# Nanobody replacements against an Elizabethkingia regulator

The target is a helix-turn-helix transcriptional regulator from Elizabethkingia.

Target sequence: MSNIEEPKKDYPVVRRFILAMYYIIATEGYRGKKTLCDITGIDRGTLNHLEKDNFRKLPTEWLTIFVEKYKISAHWLLTGKGKIKEGVYLSPDRIKALLNEAE

Starting nanobody, numbered sequentially along the chain: QVQLVESGGGLVQAGDSLRLSCAASGRDLSYFFMGWFRQAPGKERERVASIITELDKIDYADSVKGRFTISRDNAKRTLYLQMNTLKPEDTAVYYCAAMQLGSPQYWGQGTQVTVSS

Predicted structure:
């Protein structure tokens, strides 16, 4: 209940989605975001905006694609708890650090 | 720009071992992902073994578990794939791949591994 009335500019679900995106690109052997977008139908322009400025809402169908096609954990995506996929665990602070270091 | 160069491929008999190496030329990079892929004639490229550095354990394709071992040196400049108990179905071009977060995936040119029965 603590943050319901006050919109946050920090969207942890979006950050986890972006990390999962790079996880998928790497493990599927894609060359980059363009390939992911071509295969999934995700709009690359919207994805680039989301990555640069994660104040925007994430289309829910993109979450479904990651969960169903790539078997990313829905629980991890939504809560940050548990494993991103079998054999992988990342804390919220670690995720933020890794994404900031990549910049 | 990063170049990845694979070596160690060749023609061997079933049951033999090979060790593939992947050398990164250029500056040292902090990799999120390092891995080996392979592509056999008429098949799609598949992941063989990978390391997500600093984050998780090493993963293997089911078809190579217990036979192949991925590793890297302390300087993180060379990635290895030790391939034991090779089978004809392991015949493929083997590719090294690496990626930093926020960057495209880098690929080597590939090295042919042919396993005769």
């Amino acid at each position: 209940m603590s943050n319901i009335e006050e919109p946050k500019k920090d969207y942890p679900v979006v950050r986890r989605f972006i990390l999962a995106m790079y996880y998928i690109i790497a493990t599927e052997g894609y060359r980059g975001k363009k390939t992911l977008c071509d295969i999934t139908g995700i709009d690359r322009g919207t994805l680039n905006h989301l990555e640069k400025d994660n104040f925007r809402k994430l289309p829910t169908e993109w979450l479904t694609i990651f969960v169903e096609k790539y078997k990313i954990s829905a629980h991890w995506l939504l809560t940050g708890k548990g494993k991103i996929k079998e054999g992988v665990y990342l804390s919220p602070d670690r995720i933020k650090a890794l994404l900031n270091e990549a910049e | 720009q990063v170049q990845l160069v694979e070596s160690g491929g060749g023609l061997v008999q079933a049951g033999d071992s090979l060790r593939l190496s992947c050398a990164a030329s250029g500056r040292d990079l902090s990799y999120f992902f390092m891995g080996w892929f392979r592509q056999a004639p008429g098949k799609e490229r598949e992941r063989v073994a990978s390391i997500i550095t600093e984050l998780d354990k090493i993963d293997y394709a089911d078809s190579v578990k217990g036979r192949f071992t991925i590793s890297r040196d302390n300087a993180k400049r060379t990635l290895y794939l030790q391939m034991n108990t090779l089978k004809p179905e392991d015949t493929a071009v083997y590719y090294c791949a690496a990626m930093q977060l926020g960057s495209p995936q880098y690929w080597g040119q590939g090295t042919q591994v042919t396993v005769s029965s």

Every structure here is modeled, so each effect on binding is a prediction rather than a measurement.

## K57D and P104N

Problem: How does the starting binder respond to K57D in CDR2 and P104N in CDR3?

Solution: Predicted affinity rises, and this mutant becomes the baseline. Both positions only graze the target, before and after, but the pose shifts. Binder L55 leaves target L90 for Y23 and I84, while binder E54 loses its salt bridge and hydrogen bond to target R94. The new hydrophobic packing may outweigh that loss.

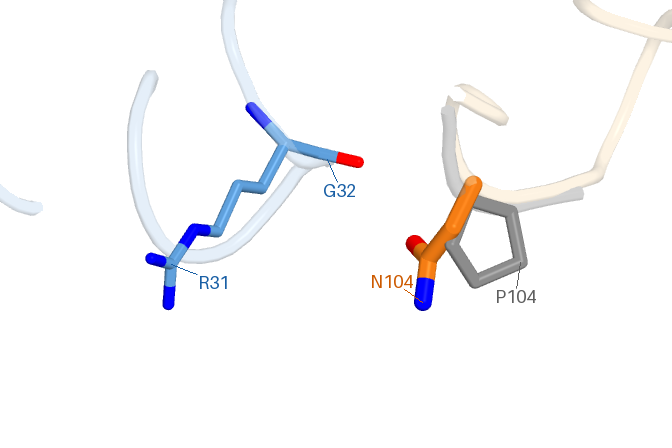
Binder P104N beside target R31 and G32, with the old side chain gray, the new one orange and target residues blue. Here and below, any dashes link polar atoms that lie close in one sampled model; the description keeps to bonds found in a majority of the models.

## D57V and N104E

Problem: What if the same positions take D57V and N104E?

Solution: The mutant comes out behind in the prediction. Both new side chains merely brush the target. Elsewhere, binder R47 loses its hydrogen bond to the target's T27 backbone and binder M99 leaves target I25, which may explain the decline.

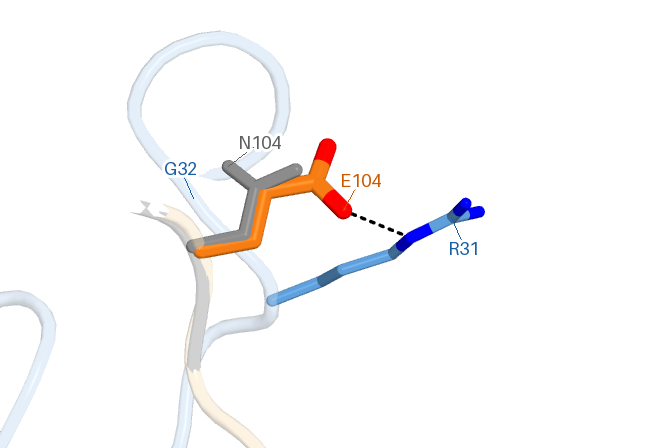
Binder N104E near target R31 and G32.

## F32Y and I52V

Problem: Does the binder tolerate F32Y in CDR1 with I52V in CDR2?

Solution: It is a far poorer predicted binder, with no reliable pose. In the baseline, F32 packs against target L19, Y22 and Y23, and I52 against Y23. An added hydroxyl or a lost carbon could disturb this hydrophobic cluster.

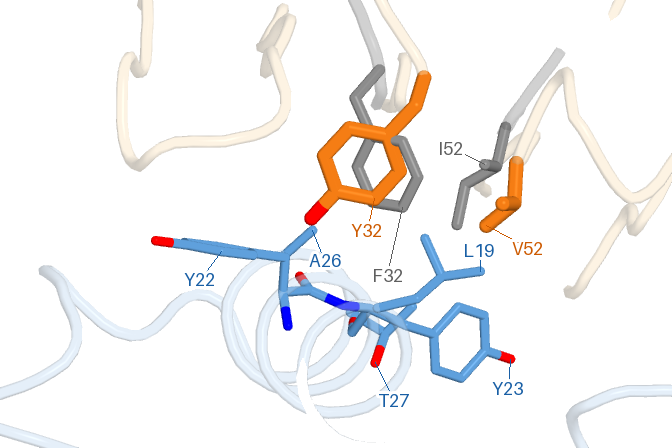
Binder F32Y and I52V with target L19, Y22, Y23, A26 and T27.

## M99L and Q105L

Problem: What do the CDR3 replacements M99L and Q105L do?

Solution: The mutant outperforms the baseline in silico and replaces it. Like methionine, L99 rests on the target's helical Y22, I25 and A26. L105 gives up glutamine's hydrogen bond to the target's A26 backbone, but keeps the A26 packing and adds loop residues G29 and Y30. Its backbone bond to target R31 survives. Broader nonpolar contact plausibly helps, though the two leucines cannot be judged separately.

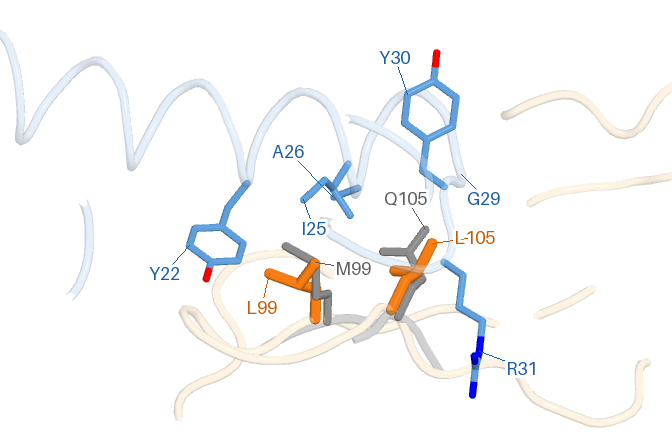
Binder Q105L and M99L with target Y22, I25, A26, G29, Y30 and R31.

## N104D and L105D

Problem: How do two aspartates, N104D and L105D, fare?

Solution: Predicted affinity falls sharply, and no dependable pose emerges. Baseline N104 leans on target R31, which might welcome an acid. L105, however, covers target A26, G29 and Y30, where a carboxylate would probably lose water without adequate compensation.

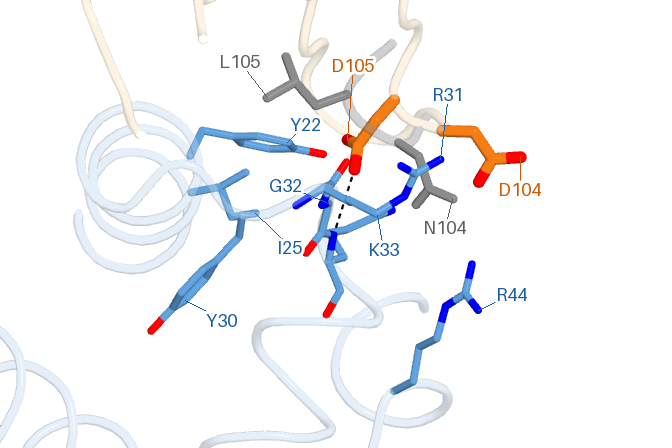
Binder L105D and N104D amid target Y22, Y30, R31 and their neighbors.

## F33W and L105I

Problem: What follows from F33W in CDR1 together with L105I?

Solution: The mutant badly underperforms in silico, and its placement is uncertain. Baseline F33 lies on target A26 and T27, where tryptophan may be too bulky. Isoleucine branches nearer the backbone than leucine and could fit poorly against target G29.

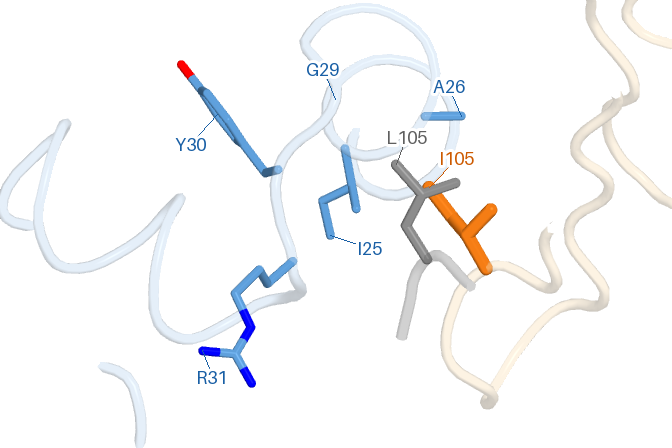
Binder L105I beside target I25, A26, G29, Y30 and R31.

## F33W and L99K

Problem: And if F33W is paired with L99K?

Solution: This mutant lands far behind in the prediction, without a convincing pose. Lysine brings charge to where L99 meets target Y22, I25 and A26. That could be costly, but F33W, shared with the previous mutant, is also a suspect.

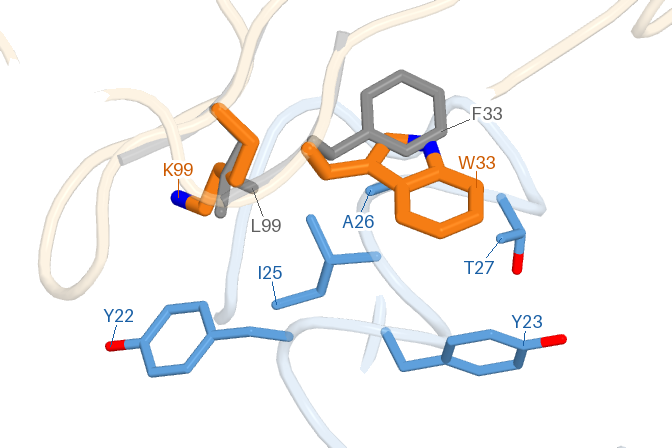
Binder L99K and F33W with target Y22, Y23, I25, A26 and T27.

## F32R and L55M

Problem: What is the effect of F32R with L55M in CDR2?

Solution: Predicted affinity drops steeply, and the model settles on no pose. Arginine replaces the ring that covers target L19, Y22 and Y23 with a charged chain. That seems harsher than substituting methionine for the leucine on target Y23 and I84.

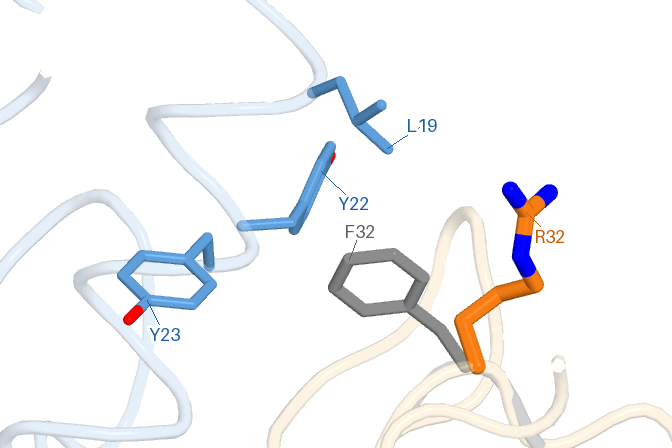
Binder F32R near target L19, Y22 and Y23.

## F32Y and L105F

Problem: How does the aromatic pair F32Y and L105F compare?

Solution: It makes a much poorer predicted binder, with no trustworthy pose. Tyrosine's hydroxyl may again be unwelcome near target L19, Y22 and Y23. Alternatively, phenylalanine may crowd the target's A26 and G29, where leucine fits.

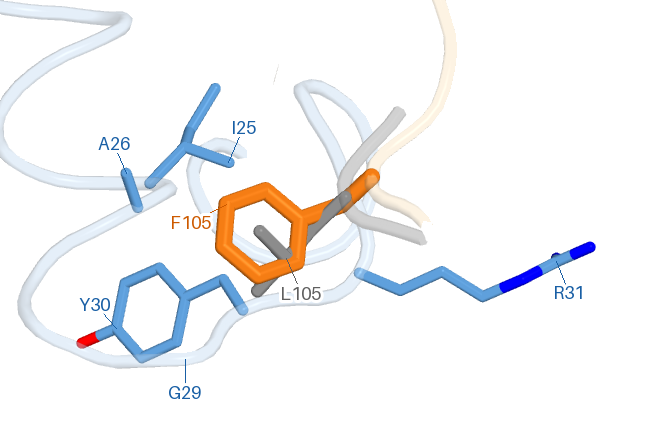
Binder L105F with target I25, A26, G29, Y30 and R31.

## D57K and L101I

Problem: What happens with the reversion D57K and, in CDR3, L101I?

Solution: The mutant underperforms in silico. K57 lacks even the light touch of D57 on target Y23. I101 keeps target Y22 but loses L19, and binder L105 slips off target A26. Thinner packing along this helix is a likely cause.

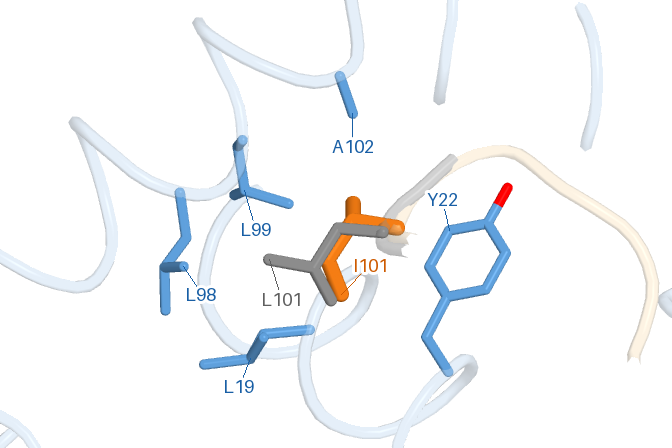
Binder L101I with target L19, Y22, L98, L99 and A102.

## I52Y and N104E

Problem: Where do I52Y and N104E leave the binder?

Solution: Predicted affinity falls, despite new bonds. Y52 keeps target Y23, reaches A26 and hydrogen-bonds to T27, while E104 forms a salt bridge with target R31. Meanwhile, binder F33 loses its packing on T27, R47 its bond to that residue's backbone, and L99 its contact with A26. The larger tyrosine may be displacing its neighbors.

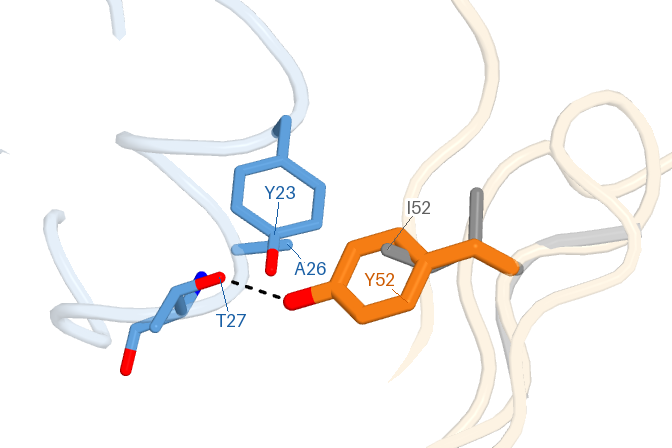
Binder I52Y against target Y23, A26 and T27.

## F33Q and D57N

Problem: Can the binder accommodate the amides of F33Q and D57N?

Solution: The mutant comes out far behind in the prediction and cannot be placed reliably. Baseline D57 hardly meets target Y23, so losing the F33 ring over target A26 and T27 looks the likelier cause.

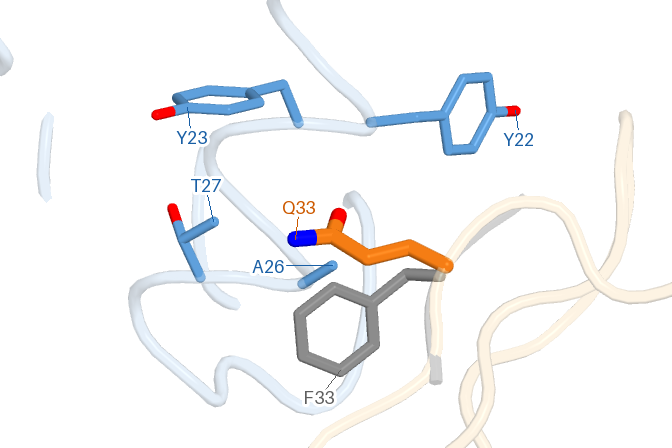
Binder F33Q with target Y22, Y23, A26 and T27.

## D57W and L99S

Problem: What comes of enlarging one side chain, D57W, and shrinking another, L99S?

Solution: Predicted affinity plunges, leaving no credible pose. Small, polar serine probably cannot cover target Y22, I25 and A26 as leucine does. Tryptophan might also crowd the edge near target Y23.

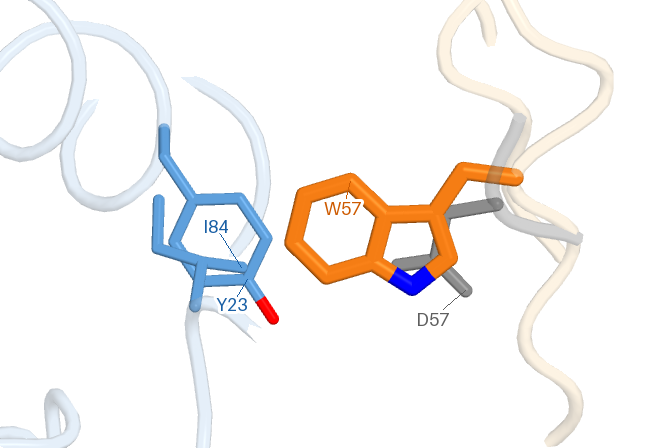
Binder D57W near target Y23 and I84.

## F32M and L105D

Problem: How does F32M perform alongside L105D?

Solution: The pair underperforms severely in silico, with the pose unresolved. Methionine stays nonpolar but offers target Y22 and Y23 no ring. Aspartate again removes the leucine packed on target A26, G29 and Y30, so it could be responsible alone.

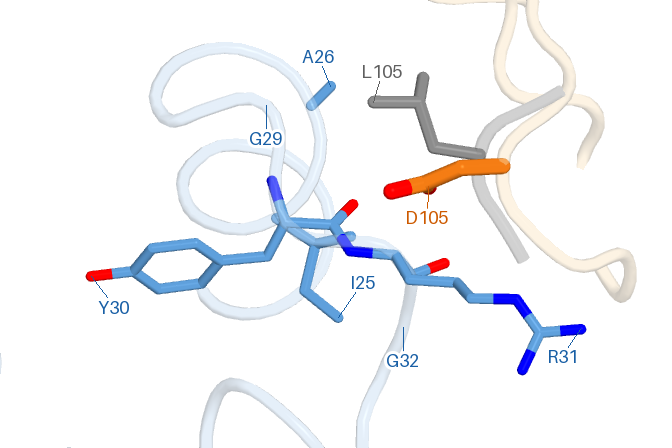
Binder L105D with target I25, A26, G29, Y30, R31 and G32.

## F33L and L101E

Problem: What do F33L and L101E produce?

Solution: The result is a far poorer predicted binder whose position is uncertain. Leucine may cover target A26 and T27 less well than phenylalanine, and glutamate puts charge where L101 touches target L19 and Y22.

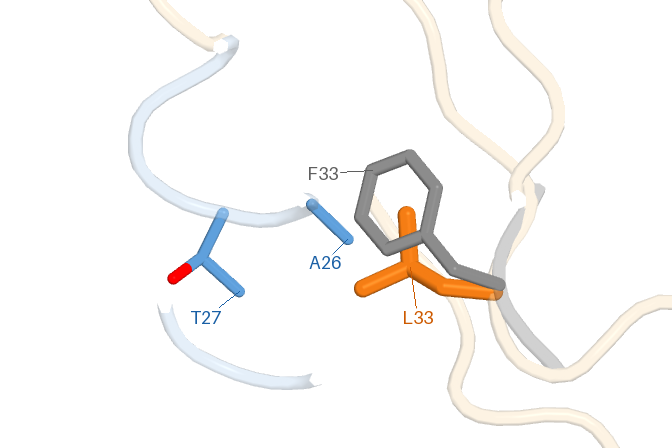
Binder F33L over target A26 and T27.

## I52T and Q100R

Problem: How does the binder fare with I52T and, in CDR3, Q100R?

Solution: It comes out ahead in the prediction and becomes the baseline. Threonine, branched like isoleucine, still packs on target Y23, while position 100 has no lasting contact before or after. Binder L55 gains target W76, which may help, but the replacements' own contacts do not explain the gain.

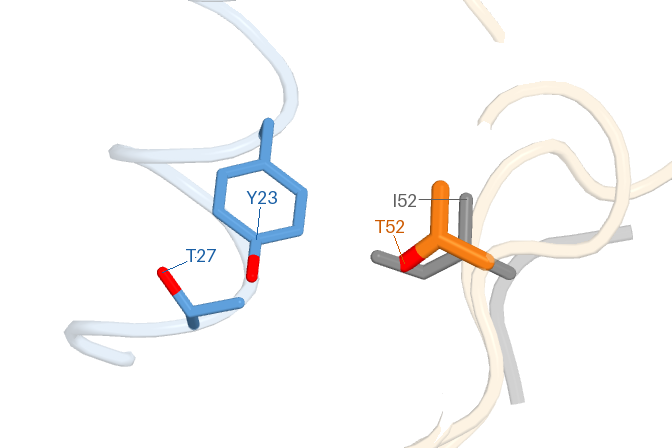
Binder I52T beside target Y23 and T27.

## The resulting design

The best design carries I52T, K57D, M99L, Q100R, P104N and Q105L. It is a far better predicted binder than the start, with a confidently modeled interface.

Final sequence: QVQLVESGGGLVQAGDSLRLSCAASGRDLSYFFMGWFRQAPGKERERVASITTELDDIDYADSVKGRFTISRDNAKRTLYLQMNTLKPEDTAVYYCAALRLGSNLYWGQGTQVTVSS

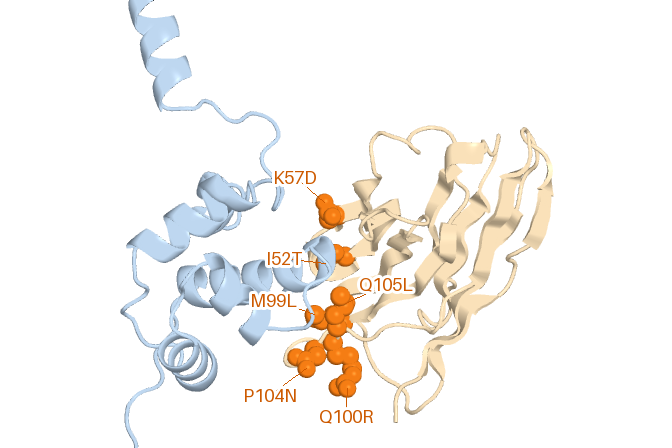
The final complex, target pale blue and binder pale orange, with side chains that differ from the start as orange spheres.

## What this target wants

The predictions favor hydrophobic coverage of the target's helical face from L19 to T27. Binder F32 and F33 supply rings, while leucines at 99, 101 and 105 cover that face and the adjoining loop. Binder F37 and W107 meet target G29, and L55 extends the packing to target W76 and I84.

Polar contacts surround this core. Binder R47 bonds to the target's T27 backbone, and the backbones of binder G102 and L105 bond to target Y22 and R31, respectively. Binder D56 pairs with target K83, and D57 hydrogen-bonds to target Y23. Compact threonine at binder 52 and neutral asparagine at 104 are compatible with this arrangement.

The predictions disfavor replacing F32 or F33, putting charge at 99, 101 or 105, and adding bonds at the expense of existing packing. Because replacements always come in pairs here, these preferences for individual positions remain inferences.